# Side-Chain Preferences of a Minibinder Against a Rhodobacterales Integron Protein

The binder covered a surface of the target, an integron protein from Rhodobacterales, formed by its C-terminal strand, neighbouring loops and several acidic side chains. Every structure was computed, and each statement about binding is a prediction drawn from a modelled interface rather than a measurement.

Target sequence: MKNLLISATVATLCCSALAAQTSVEQSKSIPIMLLPDTDHGTCSIGLQVNQGGAELRSGPGTQFPVIAILEAGHVVSGCNEQDGWDGVIDGQDETCSIGISVATPRPYIGPCDSGWIDQNSLTSIYG

Starting binder, 77 residues: DFFDFKEFEYEMFKDLPPEMYREMFRNMRKNLPLLKRRVEAEAKGSKDKAYYEELFRKKALKIMRYDYRRYKRKRQQ

Predicted complex (target, then binder):
């Protein structure tokens, strides 16, 4: 009870200031990064959404807004990992301008939706 | 069984709990048909068996390395 009250009071004051700043920063998505891969092209891990579905978020954490809900069985392409989240592309191969190697890390700017999914909501199906 | 691991590749997984190892093995077995289809597509009709086998091995190891990292993260929580 004391911890909840202290957290709520601090969160209210901090949330007012952080909400204003966080709202400006939360309007930005955290980009999915295409990373150099020594063996294969970018985003080569196939990931299937587990039973129960998955939230696609604008960044790697529950503090980032949900931008879509993916149904169980849906397949996405895994590009990078952060803190138990997968940065994914909703699509595959040349259709999404992925699968080709890059020389340096760069943000995904392509035709397919992208975002972050909790790794606990995904199962690997191909590499 | 479904592909041959070299001893040094097994070294990477030797400290896995039995349940994690079983989960990785089941996942790999379930996904073998997909892996074969993707290797065939990438090989573009090549008749070079060594090339085909190396592609397959690399893709299988990529999945297993991903699953290993995911399992290690879960243990930390």
């Amino acid at each position: 009870m004391k911890n909840l009250l202290i957290s709520a009071t601090v969160a209210t004051l901090c949330c007012s200031a952080l909400a204003a700043q966080t709202s400006v920063e939360q309007s930005k998505s955290i980009p999915i990064m295409l990373l150099p891969d020594t063996d294969h092209g970018t985003c080569s891990i196939g990931l299937q959404v587990n039973q129960g579905g998955a939230e696609l978020r604008s960044g790697p954490g529950t503090q980032f807004p949900v931008i879509a809900i993916l149904e169980a069985g849906h397949v996405v392409s895994g590009c990078n990992e952060q803190d138990g989240w997968d940065g994914v592309i909703d699509g595959q191969d040349e259709t999404c301008s992925i699968g080709i190697s890059v020389a340096t890390p760069r943000p995904y700017i392509g035709p397919c939706d992208s975002g972050w999914i909790d790794q606990n909501s995904l199962t690997s199906i191909y590499g | 069984d479904f592909f041959d691991f070299k001893e040094f590749e097994y070294e990477m997984f030797k400290d896995l709990p039995p349940e994690m190892y079983r989960e990785m093995f089941r996942n790999m077995r379930k996904n073998l048909p997909l892996l074969k289809r993707r290797v065939e597509a990438e090989a573009k009709g090549s008749k070079d068996k060594a090339y085909y086998e190396e592609l397959f091995r690399k893709k299988a190891l990529k999945i297993m390395r991903y699953d290993y990292r995911r399992y290690k993260r879960k243990r930390q929580q």

The binder presented two helices. Helix 1 lay along target S124, I125 and Y126 and reached D93, while helix 2 ran from target D37 and H40, past the terminal G127, to E81 and Q119. Each mutant of the binder was compared with the baseline, the best design up to that point.

## Around the target's C-terminus

N31->A was predicted to weaken binding greatly. The asparagine, on helix 1, had hydrogen-bonded to the backbone of target S124 and rested against I125. Alanine lacks both the amide and the reach, although the mutant could not be placed reliably enough to show what mattered.

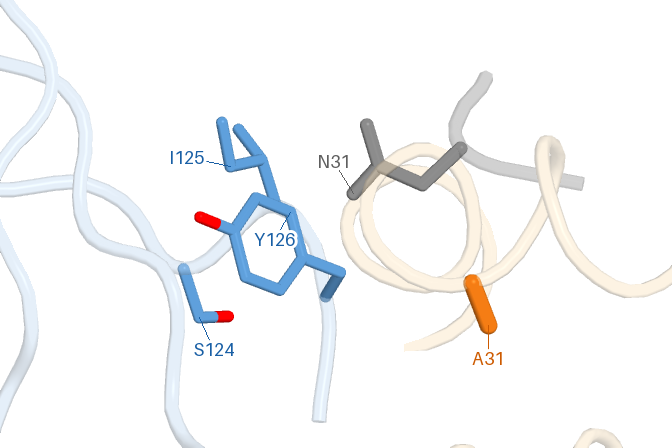
N31->A laid onto the earlier pose beside target S124, I125 and Y126, with the old side chain gray, the new one orange and target residues blue. Dashes in these pictures mark polar contacts in a single prediction; the discussion ignores those that don't recur across predictions.

With K59->Q, on helix 2, the modelled interaction became much weaker. The lysine had lain against target G127 and hydrogen-bonded to its backbone, whereas glutamine engaged target H40 instead. A positive charge plausibly suited the carboxylate that ends the target chain.

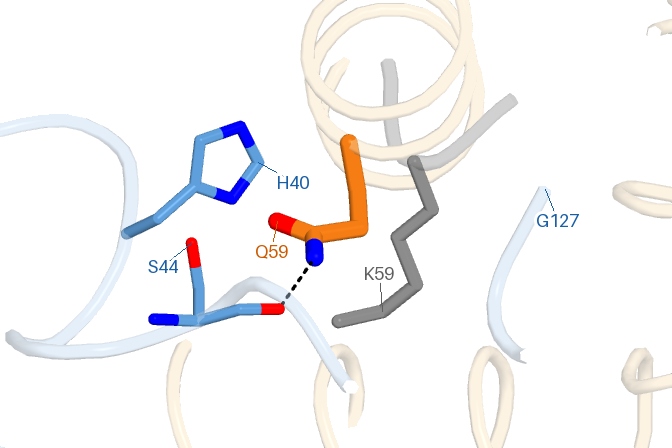
K59->Q with target H40, S44 and G127.

R38->W + E42->D + K62->R + I63->V ranked far worse, and its binding mode was uncertain. Binder R38 and K62 had formed salt bridges with target D93 and D37, respectively, and I63 had covered target Y126 and G127. Tryptophan could not replace a salt bridge, but no single mutation could be blamed.

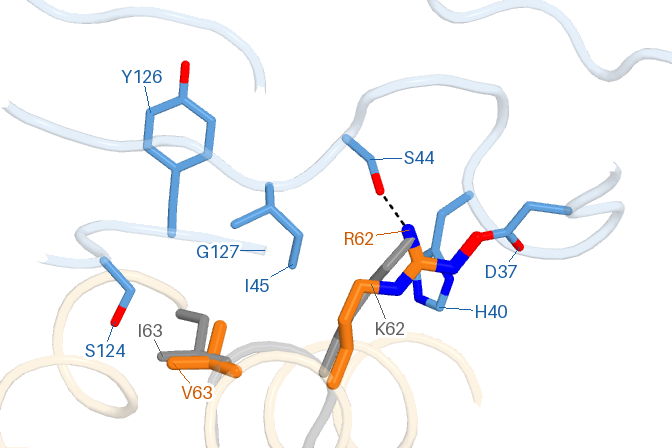
K62->R and I63->V among target D37, S44, I45, Y126 and G127.

L35->K + I63->T + R70->Q + R73->Q was predicted to diminish binding. Binder T63 kept target Y126 but lost G127, Q70 traded the backbone of target L122 for E81 and Q119, and Q73 only grazed the surface. K35 found no lasting partner. The binder also shifted, breaking the hydrogen bonds from its N27 and N31 to the target S124 backbone.

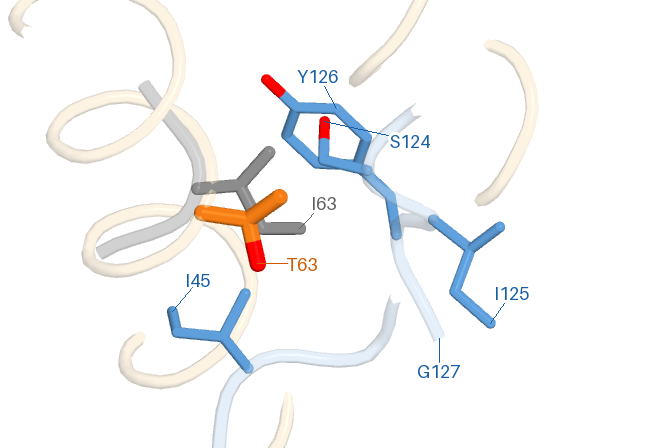
I63->T beside target I125, Y126 and G127.

## Along helix 1

E42->V ranked worse. The glutamate had only brushed target H40, and valine made no persistent contact, so the contacts offered little explanation. Valine's poor fit to helices may have contributed.

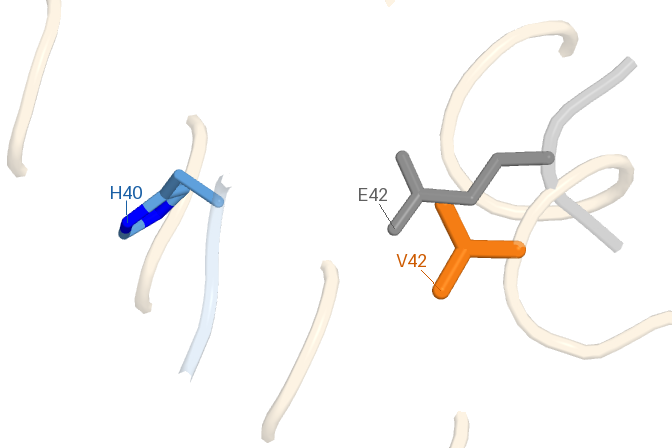
E42->V near target H40.

The modelled interaction weakened with N31->Y. Tyrosine still leaned on target I125, but hydrogen-bonded to Q48 instead of S124, and binder R38 lost its salt bridge to target D93. The bulky ring may have disturbed how the helix sat.

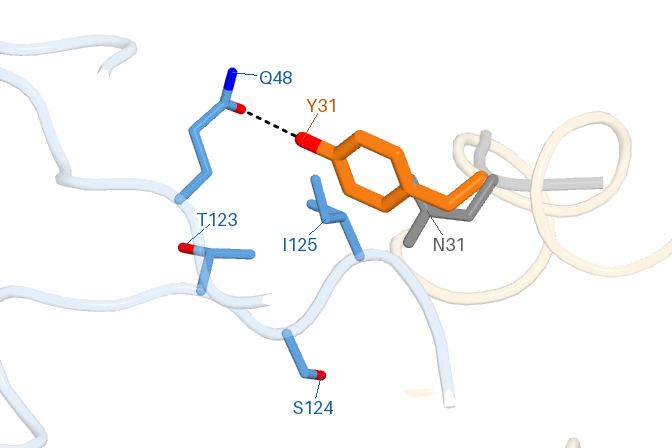
N31->Y with target Q48, S124 and I125.

A41->K was predicted to strengthen binding and became the baseline. Alanine had made no stable contact, while lysine reached target D93 to form a salt bridge. Its long, positive side chain appeared well matched to this acidic edge.

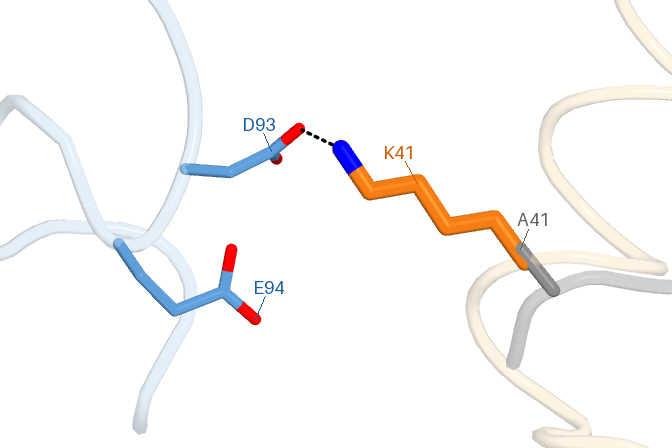
A41->K beside target D93 and E94.

M20->I ranked better and was carried forward. Neither side chain engaged the target, so the effect was presumably indirect. Binder K41 gained a salt bridge to target E94, while binder N31 lost its hydrogen bond to the S124 backbone, suggesting that this bond was dispensable.

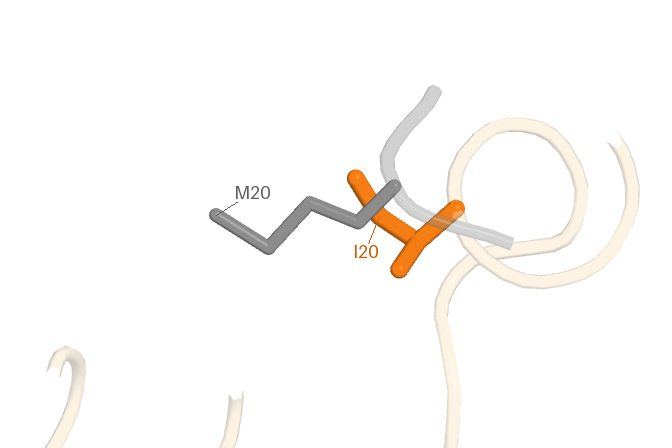
M20->I, with no target residue close enough to be drawn.

M12->D + Y21->A + N31->R + R38->K was predicted to diminish binding sharply. Binder R31 hydrogen-bonded to target S124, and K38 preserved the contacts with target D93 and Y126. However, binder L34 and L35 came away from target I125 and Y126, and binder K59 lost its hydrogen bond to G127. Positions 12 and 21 lay off the interface but might have affected the fold, leaving the cause unresolved.

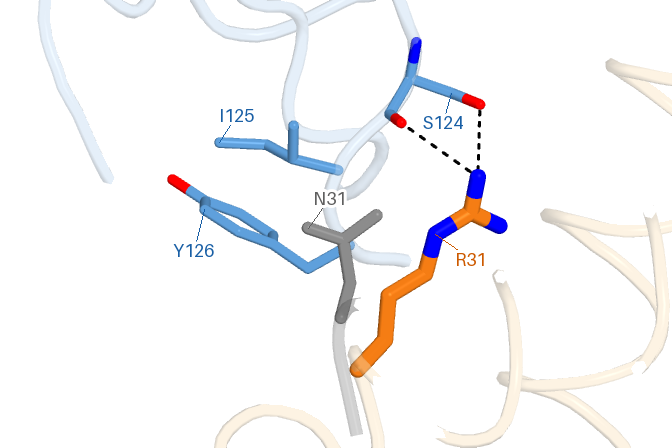
N31->R against target S124, I125 and Y126.

## The middle of helix 2

The modelled interaction was far weaker with E42->N + I63->Y + Y66->N + R70->N, which yielded no dependable pose. Binder Y66 had nestled among target I45, L47, E81 and S124 and hydrogen-bonded to D86, a site suited to a ring with a polar tip. Asparagine probably could not fill it, although the accompanying changes, including those facing target Y126 and Q119, could also have been responsible.

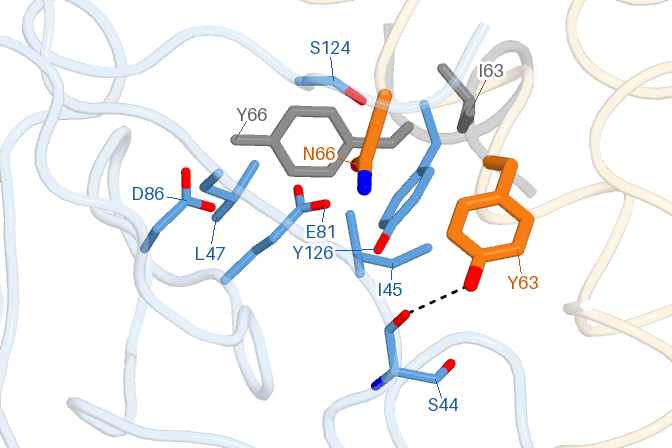
Y66->N and I63->Y among target I45, L47, E81, D86 and Y126.

F3->P + F25->L + L61->I + I63->M was predicted to boost binding, and all four mutations entered the baseline. Only position 63 touched the target: isoleucine had by then contacted just Y126, whereas the longer, flexible methionine spread across S124, I125 and Y126. This was a plausible source of the gain, but it was not tested alone. Binder K59 lost its hydrogen bond to target G127 while staying against that residue.

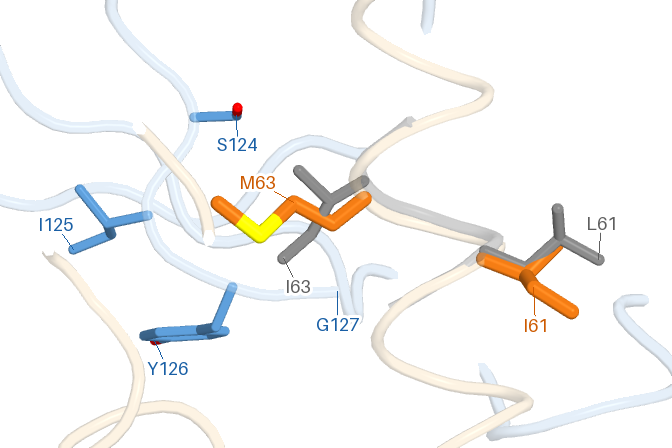
I63->M and L61->I, with target S124, I125, Y126 and G127.

## The flanks of the interface

R38->N ranked worse. Asparagine retained contact with target Y126 but lost the salt bridge to D93, and binder K41 also let go of target E94. The short, neutral side chain seemed unable to hold helix 1 to the acidic edge.

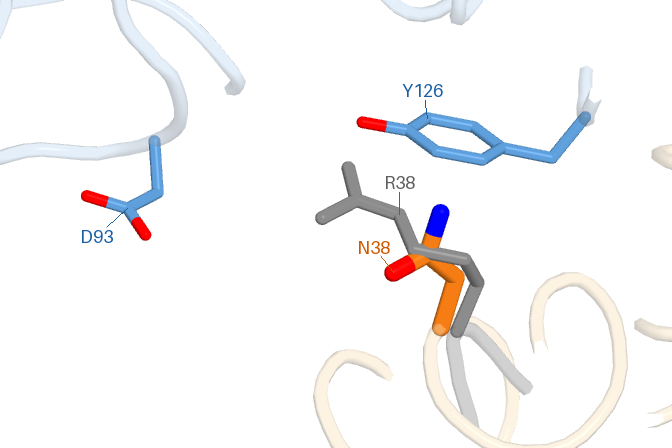
R38->N with target D93 and Y126.

R73->A left predicted binding essentially unchanged and was not retained. Near the end of helix 2, the arginine had by then formed a salt bridge with target E81, whereas alanine made no lasting contact. Binder R69, another partner of E81, may have made that bridge redundant.

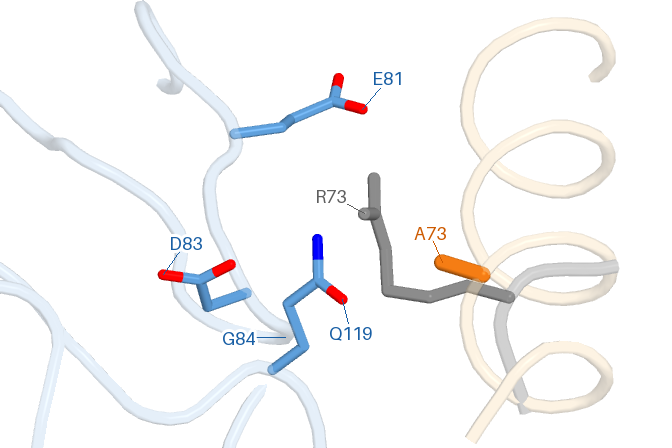
R73->A near target E81, D83, G84 and Q119.

R70->Y ranked about the same, so the baseline stood. Arginine had hydrogen-bonded to the backbones of target Q119 and L122. Tyrosine stayed against Q119 and hydrogen-bonded to N120 instead, apparently an even exchange.

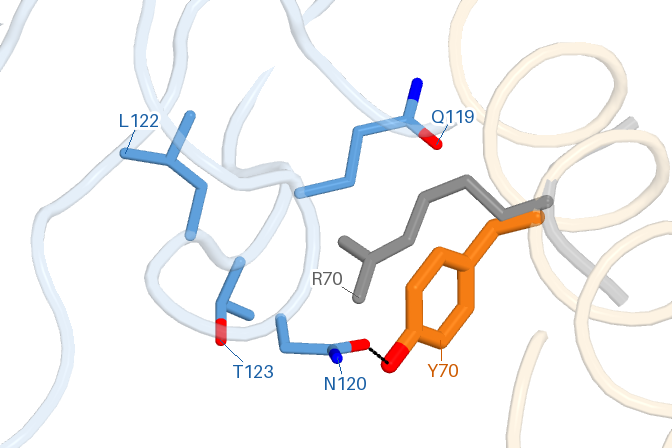
R70->Y beside target Q119, N120 and L122.

L34->F + R38->A + K59->P + R70->L was predicted to weaken binding severely, and no reliable complex emerged. The original residues had contacted target I125, D93, G127 and Q119, respectively. The mutant removed three positive charges and put proline inside helix 2, and these effects could not be separated.

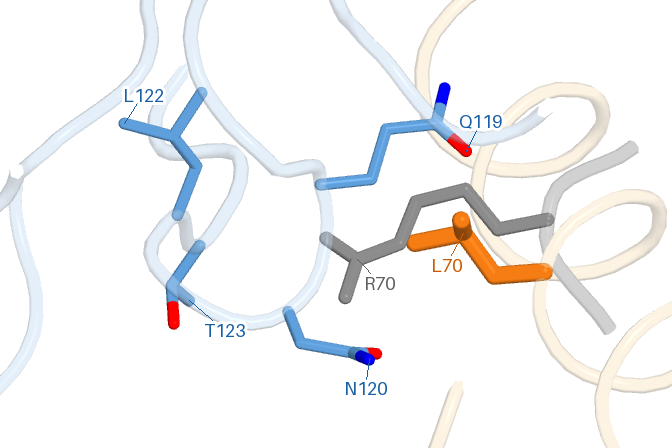
R70->L laid onto the earlier pose near target Q119, N120 and L122.

With K59->I, the modelled interaction became much weaker. Isoleucine touched target H40 but no longer G127, and binder R38 and K41 lost their salt bridges to target D93 and E94, respectively. Like glutamine earlier, this neutral replacement left the chain end, which suggested that lysine's charge and reach mattered there.

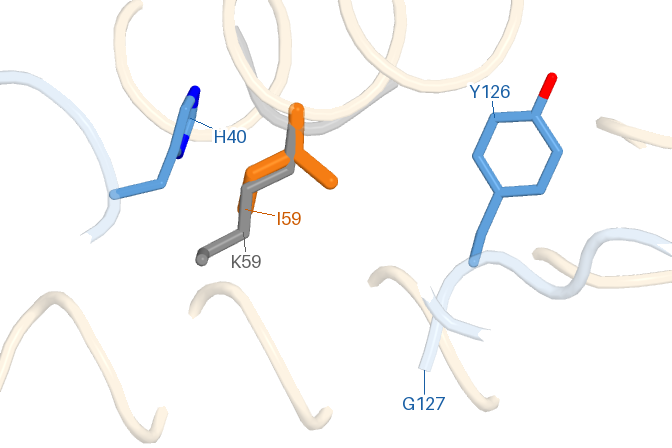
K59->I with target H40, Y126 and G127.

## The complete interface

The best design carried F3->P + M20->I + F25->L + A41->K + L61->I + I63->M. It ranked far better than the starting binder, and its interface was predicted with confidence.

Final binder: DFPDFKEFEYEMFKDLPPEIYREMLRNMRKNLPLLKRRVEKEAKGSKDKAYYEELFRKKAIKMMRYDYRRYKRKRQQ

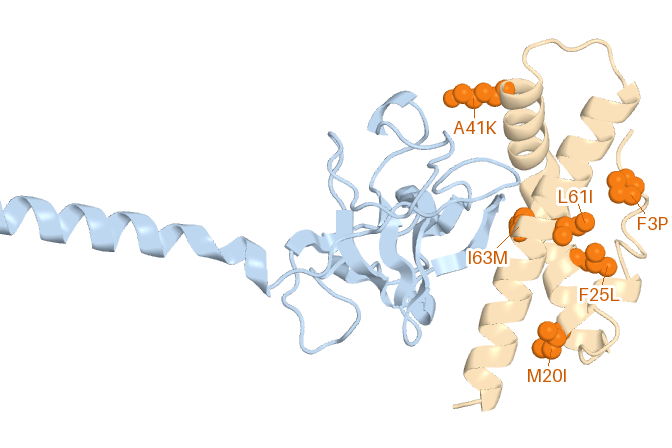
The final complex, with the target pale blue, the binder pale orange and side chains that differ from the start as orange spheres.

The predictions favored a binder that covered the target's C-terminal strand and surrounded it with positive charge. The clearest preferences were for lysine at binder position 59, beside target G127, and for long, basic side chains at 38 and 41, facing target D93 and E94. At 31, against target I125, asparagine was preferred to both alanine and tyrosine.

The favored design also placed hydrophobic L34, L35 and M63 on the strand, N27 and D67 in hydrogen bonds with target S124, K62 against target D37, and Y66 between target L47 and D86. None of these was varied alone, so their individual importance remained uncertain. Binder positions 70 and 73 were more permissive, accepting tyrosine and alanine, respectively. The models argued against neutral replacements at 38 or 59, a much smaller or bulkier residue at 31, and valine at 42.